The starting design is an antibody Fv modelled against a bacterial ketohydroxyglutarate aldolase.

Target sequence: MASNKKWIVTTSNKDLDEIKKQLDENGFAVNQVMTEIGCISGTASEEVVNKLRTLPGVTDISPDTDINIGPPDSPVTW

Starting design: VH: EVQLQQSGPVLVKPGASVKISCKASGYTDDDPYMHWVRQSNGKSLEWIGRINTENGKPSYKHNFKDKASLTVDKSSSTAYMELHSLTSEDSAVYYCARGPLSYWGQGTTLTVSS VL: QAVVTQESALTTSPGETVTLTCRSSTGISISGGNVNWVQEKPDHLFTGLIAGASRRFPGVPARFSGSLIGDKAALTITGAQTEDEAIYFCALKISPLVVFGGGTKLTVL

This is the structural model for those sequences.
């Protein structure tokens, strides 16, 4: 059984309730809906997330990790 | 020296559209994004979106997707933000910012008044 | 219901060390790759200070340093100067989004 990870779902759709419903139905355990920024946090396996990246209204699904990756001076684009 | 020069202040009536420009000079870092941010009431910052200045592809905060249209003219190193269907709630100072938010324009004051 | 929380105001004195903090009020993690610090001086003069946990942008004085402390990002000014009186925003990247904290007004007396 694949391990669950923490994820942040970024949406382009103002109707977060519909996206939350789709996430719930597809095995994404929703933790928090952040309506002010259009994001939903939660946990799922990577297999589930890869399927969910194709949902209409989902802009991105990114890992929400507590661990610093790389040295402190690593360049990051924004 | 990196400079981001924005177009001047704008006063318009509700329902209008406006296009704000941001001309970049001297920027040599690898981050291709130009960001647009607004500041209301002199304190809170709200990210509107960003545009990849190399390929012209924009990304928007969900609530600005229908409010803002971001474009870039690479030959003139100028980014544009068009704001649509303006209301008094859109009155703010609007900034462009480049790199990982390292360089900022001087701001463009938008007043929407009936 | 701010997603990113900062102290609203802090007061320090010239020569003192002061630390400003930035935390997510949600379950979103702060890491070295997703937090930046920006300074606003009077009259709408914005400048980036630090990318990630610790990378100073060119021209930023060495007295500014960034770190991660527990679940927070921290901006430390070691030996504060009167010109450091400003508003300091942290910015959290949630690709492709950027979310700003409410800003900390630093007074140097």

Residues are numbered sequentially along each chain. The target's last residue, W78, sits among heavy-chain Y33, H35, R50, P100 and L101 and light-chain N36, A91, K93 and V98. The light-chain loops CDR-L1 and CDR-L3 lie across target strand residues I8, T10, Q32 and M34. Target I37 meets heavy-chain K61 and H62 and light-chain V3 and V99.

Every structure here is computed, and every verdict on binding is a prediction drawn from a modelled interface, not a measurement.

## Mutant 1

Would the antibody bind better or worse after light-chain G32T and V99P?

Far worse, by prediction. Light-chain G32 grazes target N68 and V99 rests on target I37, but the mutant has no reliable pose. Losing a glycine or adding a proline could distort a loop, though neither replacement can be singled out.

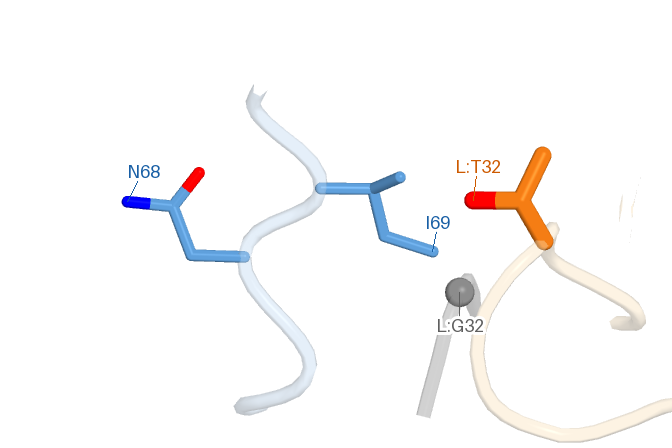
Light-chain G32T is shown with the old residue in gray, the new in orange, and target N68 and I69 in blue. These views use one predicted model apiece and draw its polar contacts as dashes; the description keeps to bonds found in a majority of the models.

## Mutant 2

Does light-chain S31N tend to improve or spoil binding?

It tends to improve predicted binding, and becomes the running best. The serine only brushes target N68, whereas the asparagine hydrogen-bonds to the backbone of target T65 and lies against D66. Its longer polar side chain probably reaches a stretch of loop that serine cannot.

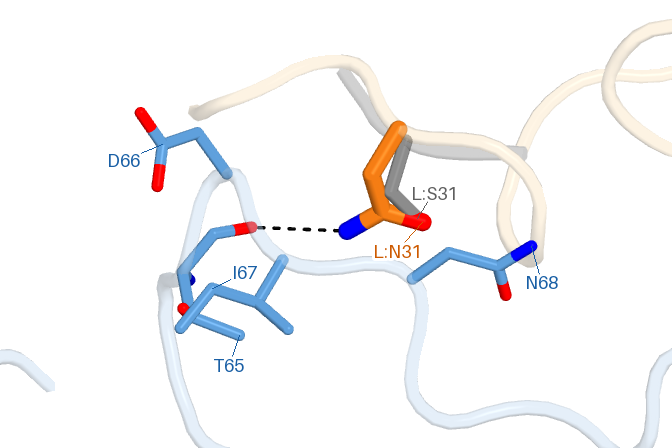
Light-chain S31N is shown with target T65, D66, I67 and N68.

## Mutant 3

With heavy-chain H35M and light-chain A91W, would the antibody lose grip?

Yes, its predicted grip loosens. The histidine touches target W78 and hydrogen-bonds to its backbone, while methionine makes no lasting contact. The new tryptophan touches W78 as alanine does, but heavy-chain D31 and R50 lose their bonds to that backbone. Lost polarity, added bulk or both may be responsible.

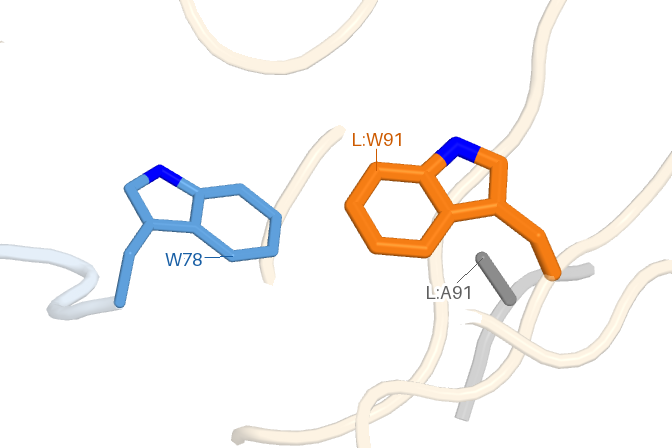
Light-chain A91W is shown with target W78.

## Mutant 4

Is binding better or worse after heavy-chain L101F and light-chain L92F?

Worse, in the model. Heavy-chain position 101 still rests on target W78 and light-chain position 92 still hardly reaches it, so the rings seem to add little there. Contacts appear with target T77 and D73, but light-chain S29 loses its hydrogen bonds to target D64.

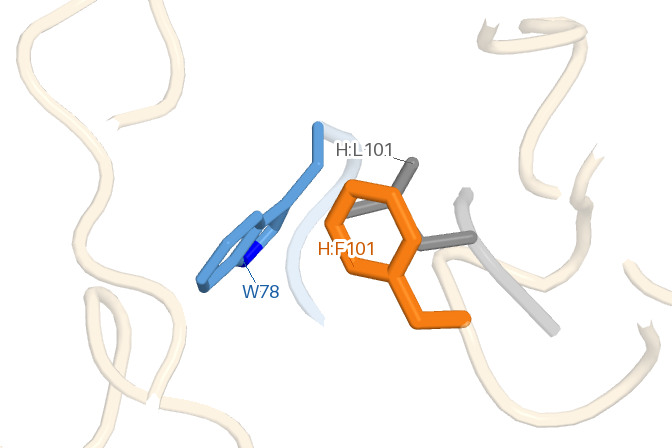
Heavy-chain L101F is shown with target W78.

## Mutant 5

Do light-chain S95A and P96L improve or spoil binding?

They seem to do neither in the prediction, and are not kept. Alanine trades serine's hydrogen bonds to target T10 and D60 for contact with I8. Leucine lies against target D60, where proline meets T10 and T59. Gains and losses, including some in CDR-L1, may cancel.

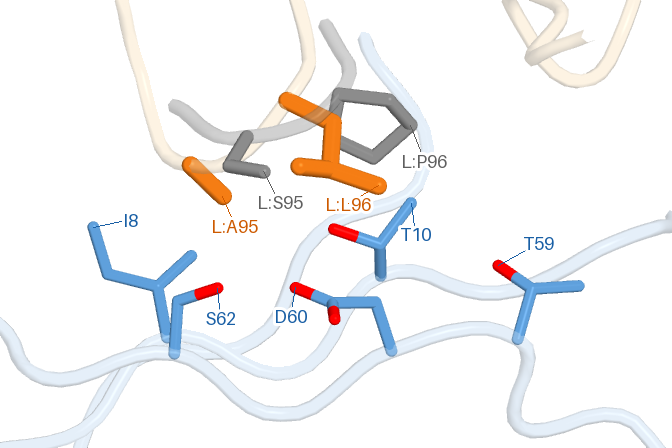
Light-chain S95A and P96L are shown with target I8, T10, T59, D60 and S62.

## Mutant 6

If light-chain G27N were made, would the grip loosen?

Yes, it is predicted to. Glycine only skims target D64, while asparagine hydrogen-bonds to target N31 and, through its backbone, to Q32. However, light-chain S29 loses contact with target T65, and light-chain S95 its bond to target D60. The new bonds may not repay those losses.

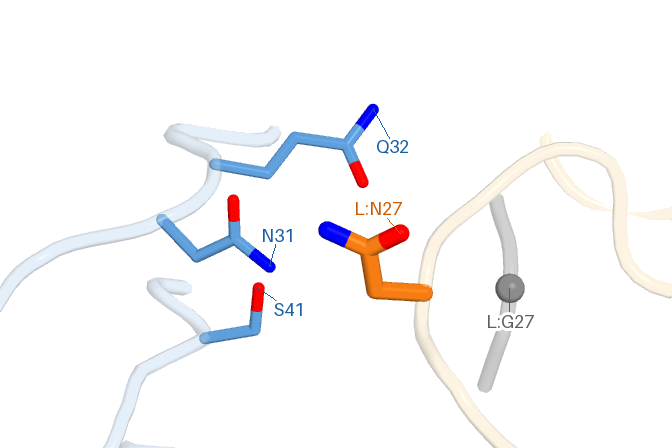
Light-chain G27N is shown with target N31, Q32 and S41.

## Mutant 7

Would binding be better or worse after heavy-chain Y33F?

Neither: it is expected to be similar, so the running best still carries only light-chain S31N. Both rings lie against target W78, which suggests that the tyrosine hydroxyl is dispensable.

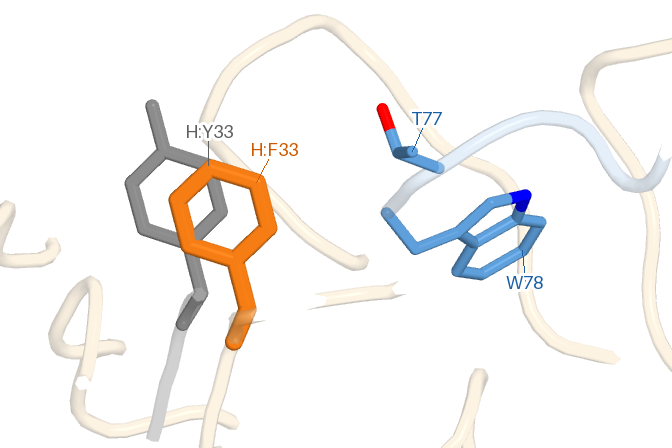
Heavy-chain Y33F is shown with target T77 and W78.

## Mutant 8

Do light-chain R55Y and P96L tend to help or harm binding?

They tend to harm predicted binding. Tyrosine covers target D73, S74 and P75, a loop that arginine scarcely reaches, and leucine again exchanges target T10 and T59 for D60. Light-chain S29 and K93 lose hydrogen bonds to target D64 and T77 respectively, which may outweigh the extra packing.

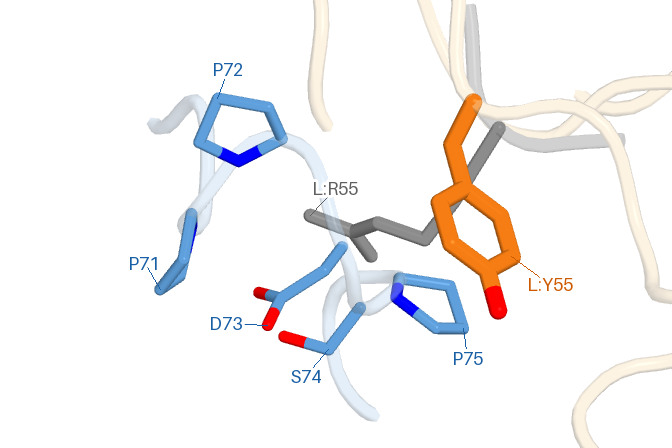
Light-chain R55Y is shown with the target loop from P71 to P75.

## Mutant 9

Would light-chain V99W cost the antibody some grip?

Yes, its modelled grip weakens. Both side chains touch target I37, but heavy-chain H62 stops packing against target I37 and G38, and heavy-chain K65 leaves target S12. The large ring plausibly crowds this loop away from the heavy-chain framework.

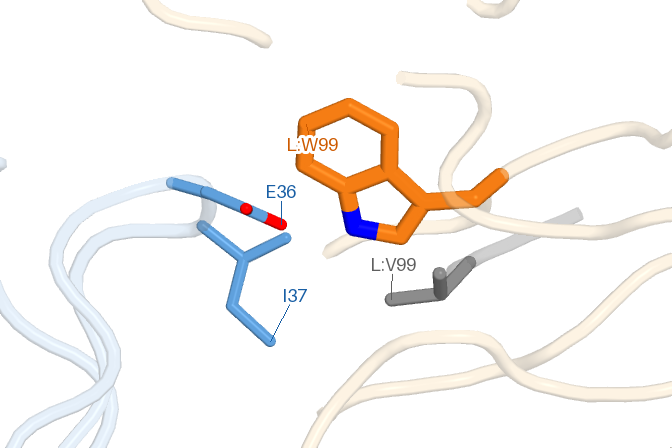
Light-chain V99W is shown with target E36 and I37.

## Mutant 10

Does the antibody bind better or worse after heavy-chain D31T and light-chain G27D?

Better, by prediction, and both enter the running best. Where glycine offers almost nothing, light-chain D27 forms a salt bridge with target K6, hydrogen bonds to target N31 and S41, and backbone bonds to K6 and Q32. Heavy-chain T31 gives up aspartate's contact with target T77 and its bond to W78, and heavy-chain H35 and R50 also lose W78 contacts. The new polar network looks the likelier source of the gain, but neither replacement is tested alone.

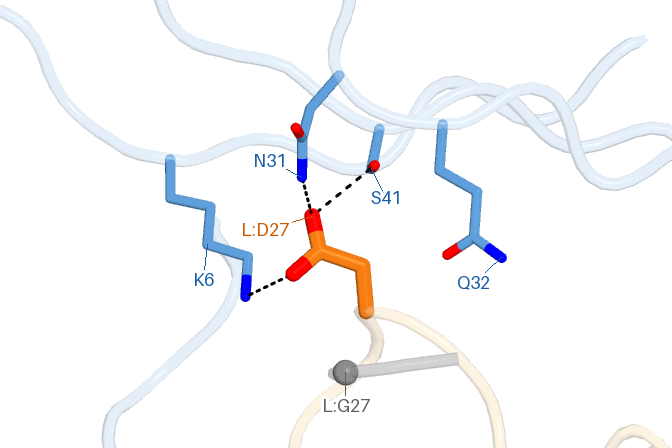
Light-chain G27D is shown with target K6, N31, Q32 and S41.

## Mutant 11

Do heavy-chain Y33P and light-chain D27Y improve or spoil binding?

They spoil predicted binding badly, leaving no trustworthy pose. Proline removes a ring that lies against target W78, and tyrosine removes the carboxylate paired with target K6. Either loss could matter.

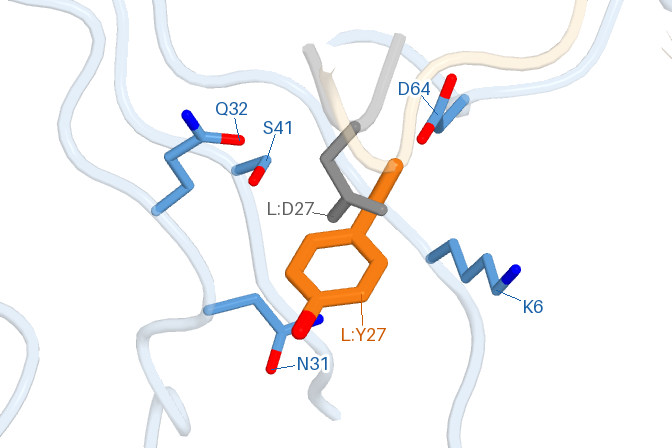
Light-chain D27Y is shown with target K6, N31, Q32, S41 and D64.

## Mutant 12

Would the grip slacken with light-chain N36Q?

No, the computed grip stays about the same, and the replacement is not kept. Either amide touches target W78. Heavy-chain R50 gains a bond to the backbone of target T77 while light-chain A91 loses contact with W78, apparently an even trade.

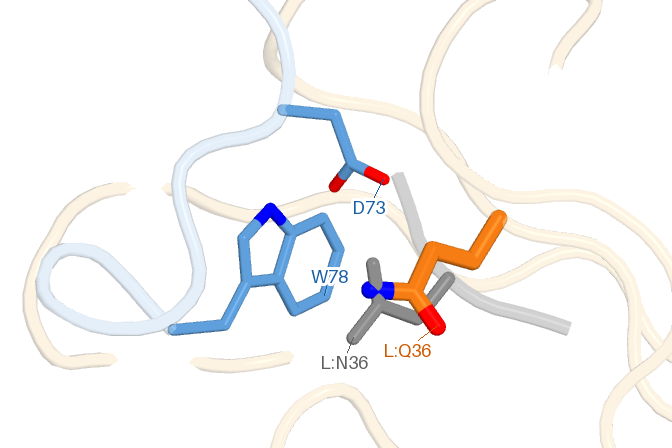
Light-chain N36Q is shown with target D73 and W78.

## Mutant 13

Would binding be better or worse after light-chain D27F?

Far worse, in the prediction. Phenylalanine merely leans on target N31, without aspartate's salt bridge to target K6 or any of its hydrogen bonds. This single replacement isolates the position and suggests that a bulky nonpolar ring suits this polar patch poorly.

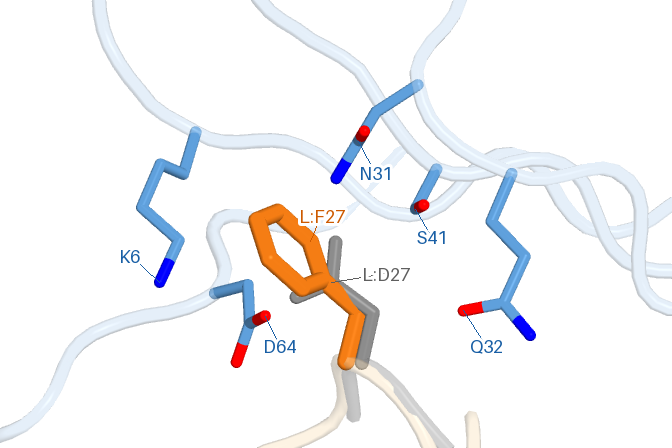
Light-chain D27F is shown with target K6, N31, Q32, S41 and D64.

## Mutant 14

Do light-chain D27Y, I28H and I94T help or harm binding?

They harm predicted binding severely, and no dependable pose emerges. In the running best, the aspartate pairs with target K6, both isoleucines touch target I8, and light-chain I28 also meets target M34. The mutant probably upsets a polar network and a hydrophobic patch at once.

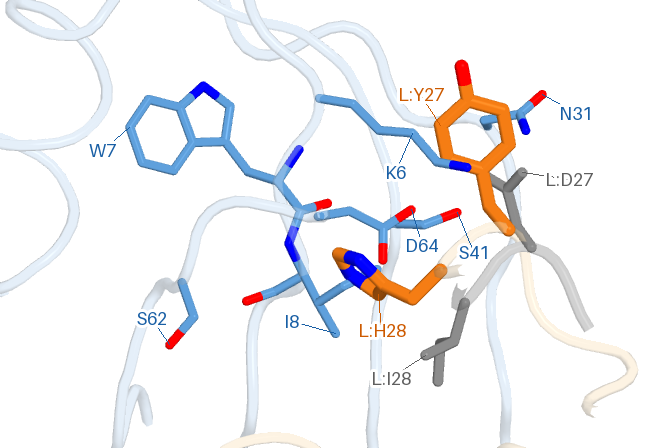
Light-chain D27Y and I28H are laid onto the earlier design's pose near target K6, I8, N31 and S41.

## Mutant 15

With heavy-chain Y33F and light-chain S95G and P96V, would the antibody lose grip?

No, its predicted grip tightens, and all three join the running best. Phenylalanine keeps the contact with target W78. Glycine gives up a backbone bond to target T10, and valine meets T10 and D60 instead of T10 and T59. Light-chain I94 and L97 gain contacts with target I37 and C39 respectively. Since Y33F alone is neutral in an earlier background, a resettled CDR-L3 is a plausible explanation.

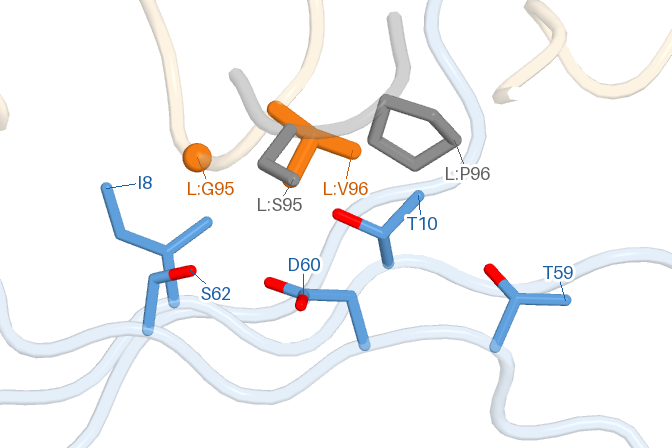
Light-chain P96V and S95G are shown with target I8, T10, T59, D60 and S62.

## Mutant 16

Is binding better or worse after heavy-chain P100L and light-chain G95S?

Worse, according to the model. Leucine touches target W78 where proline touches V76. Serine adds hydrogen bonds to target T10, D60 and S62 that glycine lacks, yet light-chain V96 stops packing against T10, and heavy-chain H35 against W78. Lost packing may outweigh the new bonds.

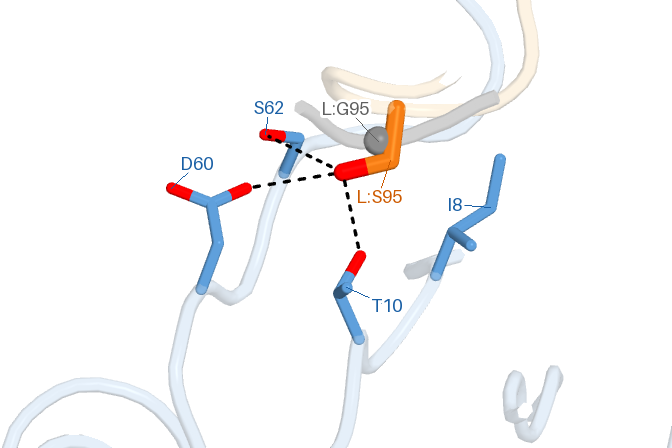
Light-chain G95S is shown with target I8, T10, D60 and S62.

## Mutant 17

Do light-chain N34P and A51L tend to improve or spoil binding?

They tend to spoil predicted binding. Alanine sits against target V76, whereas leucine only grazes I69, V76 and W78. Light-chain position 34 hardly meets W78 either way, but neighbouring G33 loses its backbone bond to it, perhaps because proline reshapes the loop.

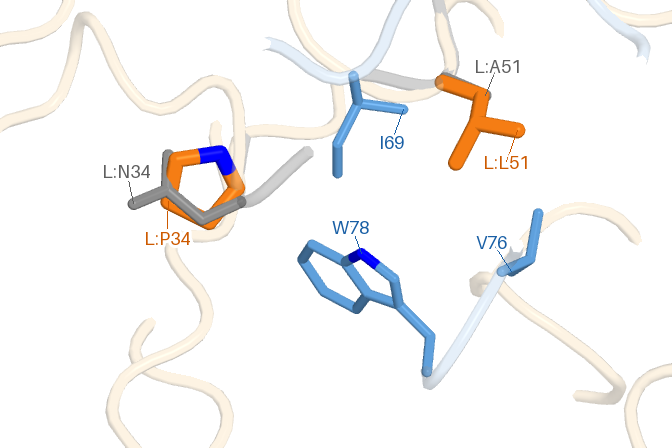
Light-chain A51L and N34P are shown with target I69, V76 and W78.

## Mutant 18

Would heavy-chain P100A with light-chain D27G and N31T loosen the grip?

Yes, it is expected to loosen. Glycine keeps only the backbone bond to target Q32, losing those to target K6, N31 and S41. Threonine just brushes target D66, where asparagine now rests on I67, and alanine shifts from target V76 to P75 and W78. The CDR-L1 losses are a likely cause, though not isolated.

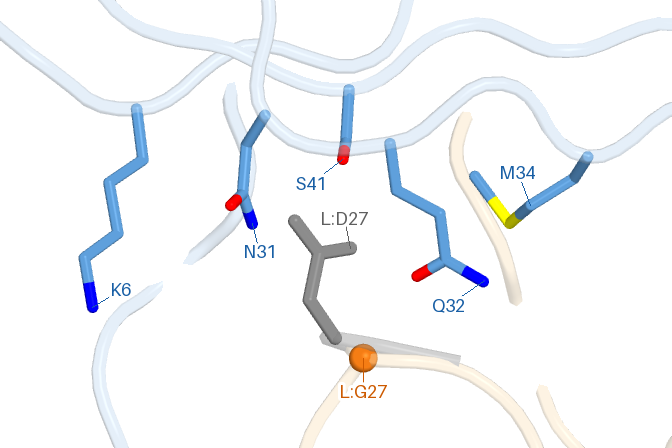
Light-chain D27G is shown with target K6, N31, Q32, M34 and S41.

## What the target wants

The overall best is mutant 15, carrying heavy-chain D31T and Y33F and light-chain G27D, S31N, S95G and P96V. It is predicted to bind far better than the start, with moderate confidence in the modelled interface.

Final design: VH: EVQLQQSGPVLVKPGASVKISCKASGYTDDTPFMHWVRQSNGKSLEWIGRINTENGKPSYKHNFKDKASLTVDKSSSTAYMELHSLTSEDSAVYYCARGPLSYWGQGTTLTVSS VL: QAVVTQESALTTSPGETVTLTCRSSTDISINGGNVNWVQEKPDHLFTGLIAGASRRFPGVPARFSGSLIGDKAALTITGAQTEDEAIYFCALKIGVLVVFGGGTKLTVL

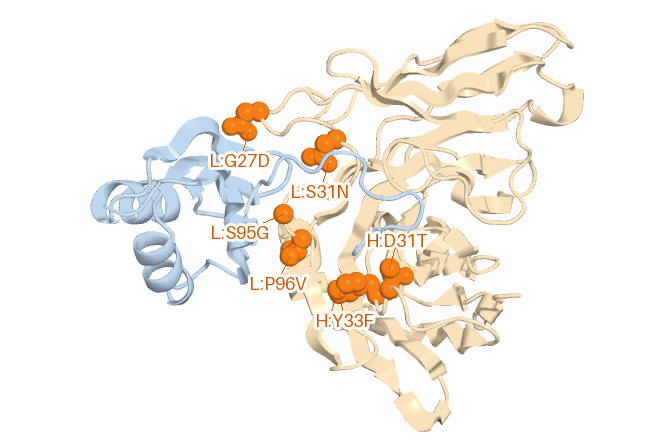
The final complex is shown with the target pale blue, the antibody pale orange and the side chains that differ from the start as orange spheres.

In light-chain CDR-L1, the predictions favor aspartate at 27, facing target K6, N31, Q32 and S41. Its hydrogen bonds persist in the final model although the salt bridge does not, so charge may be only part of its value. They also favor asparagine at light-chain 31, beside the target loop around D66 and I67.

Across target I8, T10, M34 and I37, the favored design keeps aliphatic light-chain I28, I94, L97 and V99, with glycine and valine together at 95 and 96. Around target W78 it keeps an aromatic ring at heavy-chain 33, hydrogen-bonding heavy-chain H35 and nonpolar heavy-chain L101. Compact heavy-chain P100 and light-chain A51 meet target V76.

The predictions argue against aromatic rings or asparagine at light-chain 27 and tryptophan at light-chain 99. Less certainly, since those replacements come in pairs, they disfavor new prolines in the binding loops and extra bulk around target W78. Added contacts are no guarantee of better predicted binding when established ones are lost.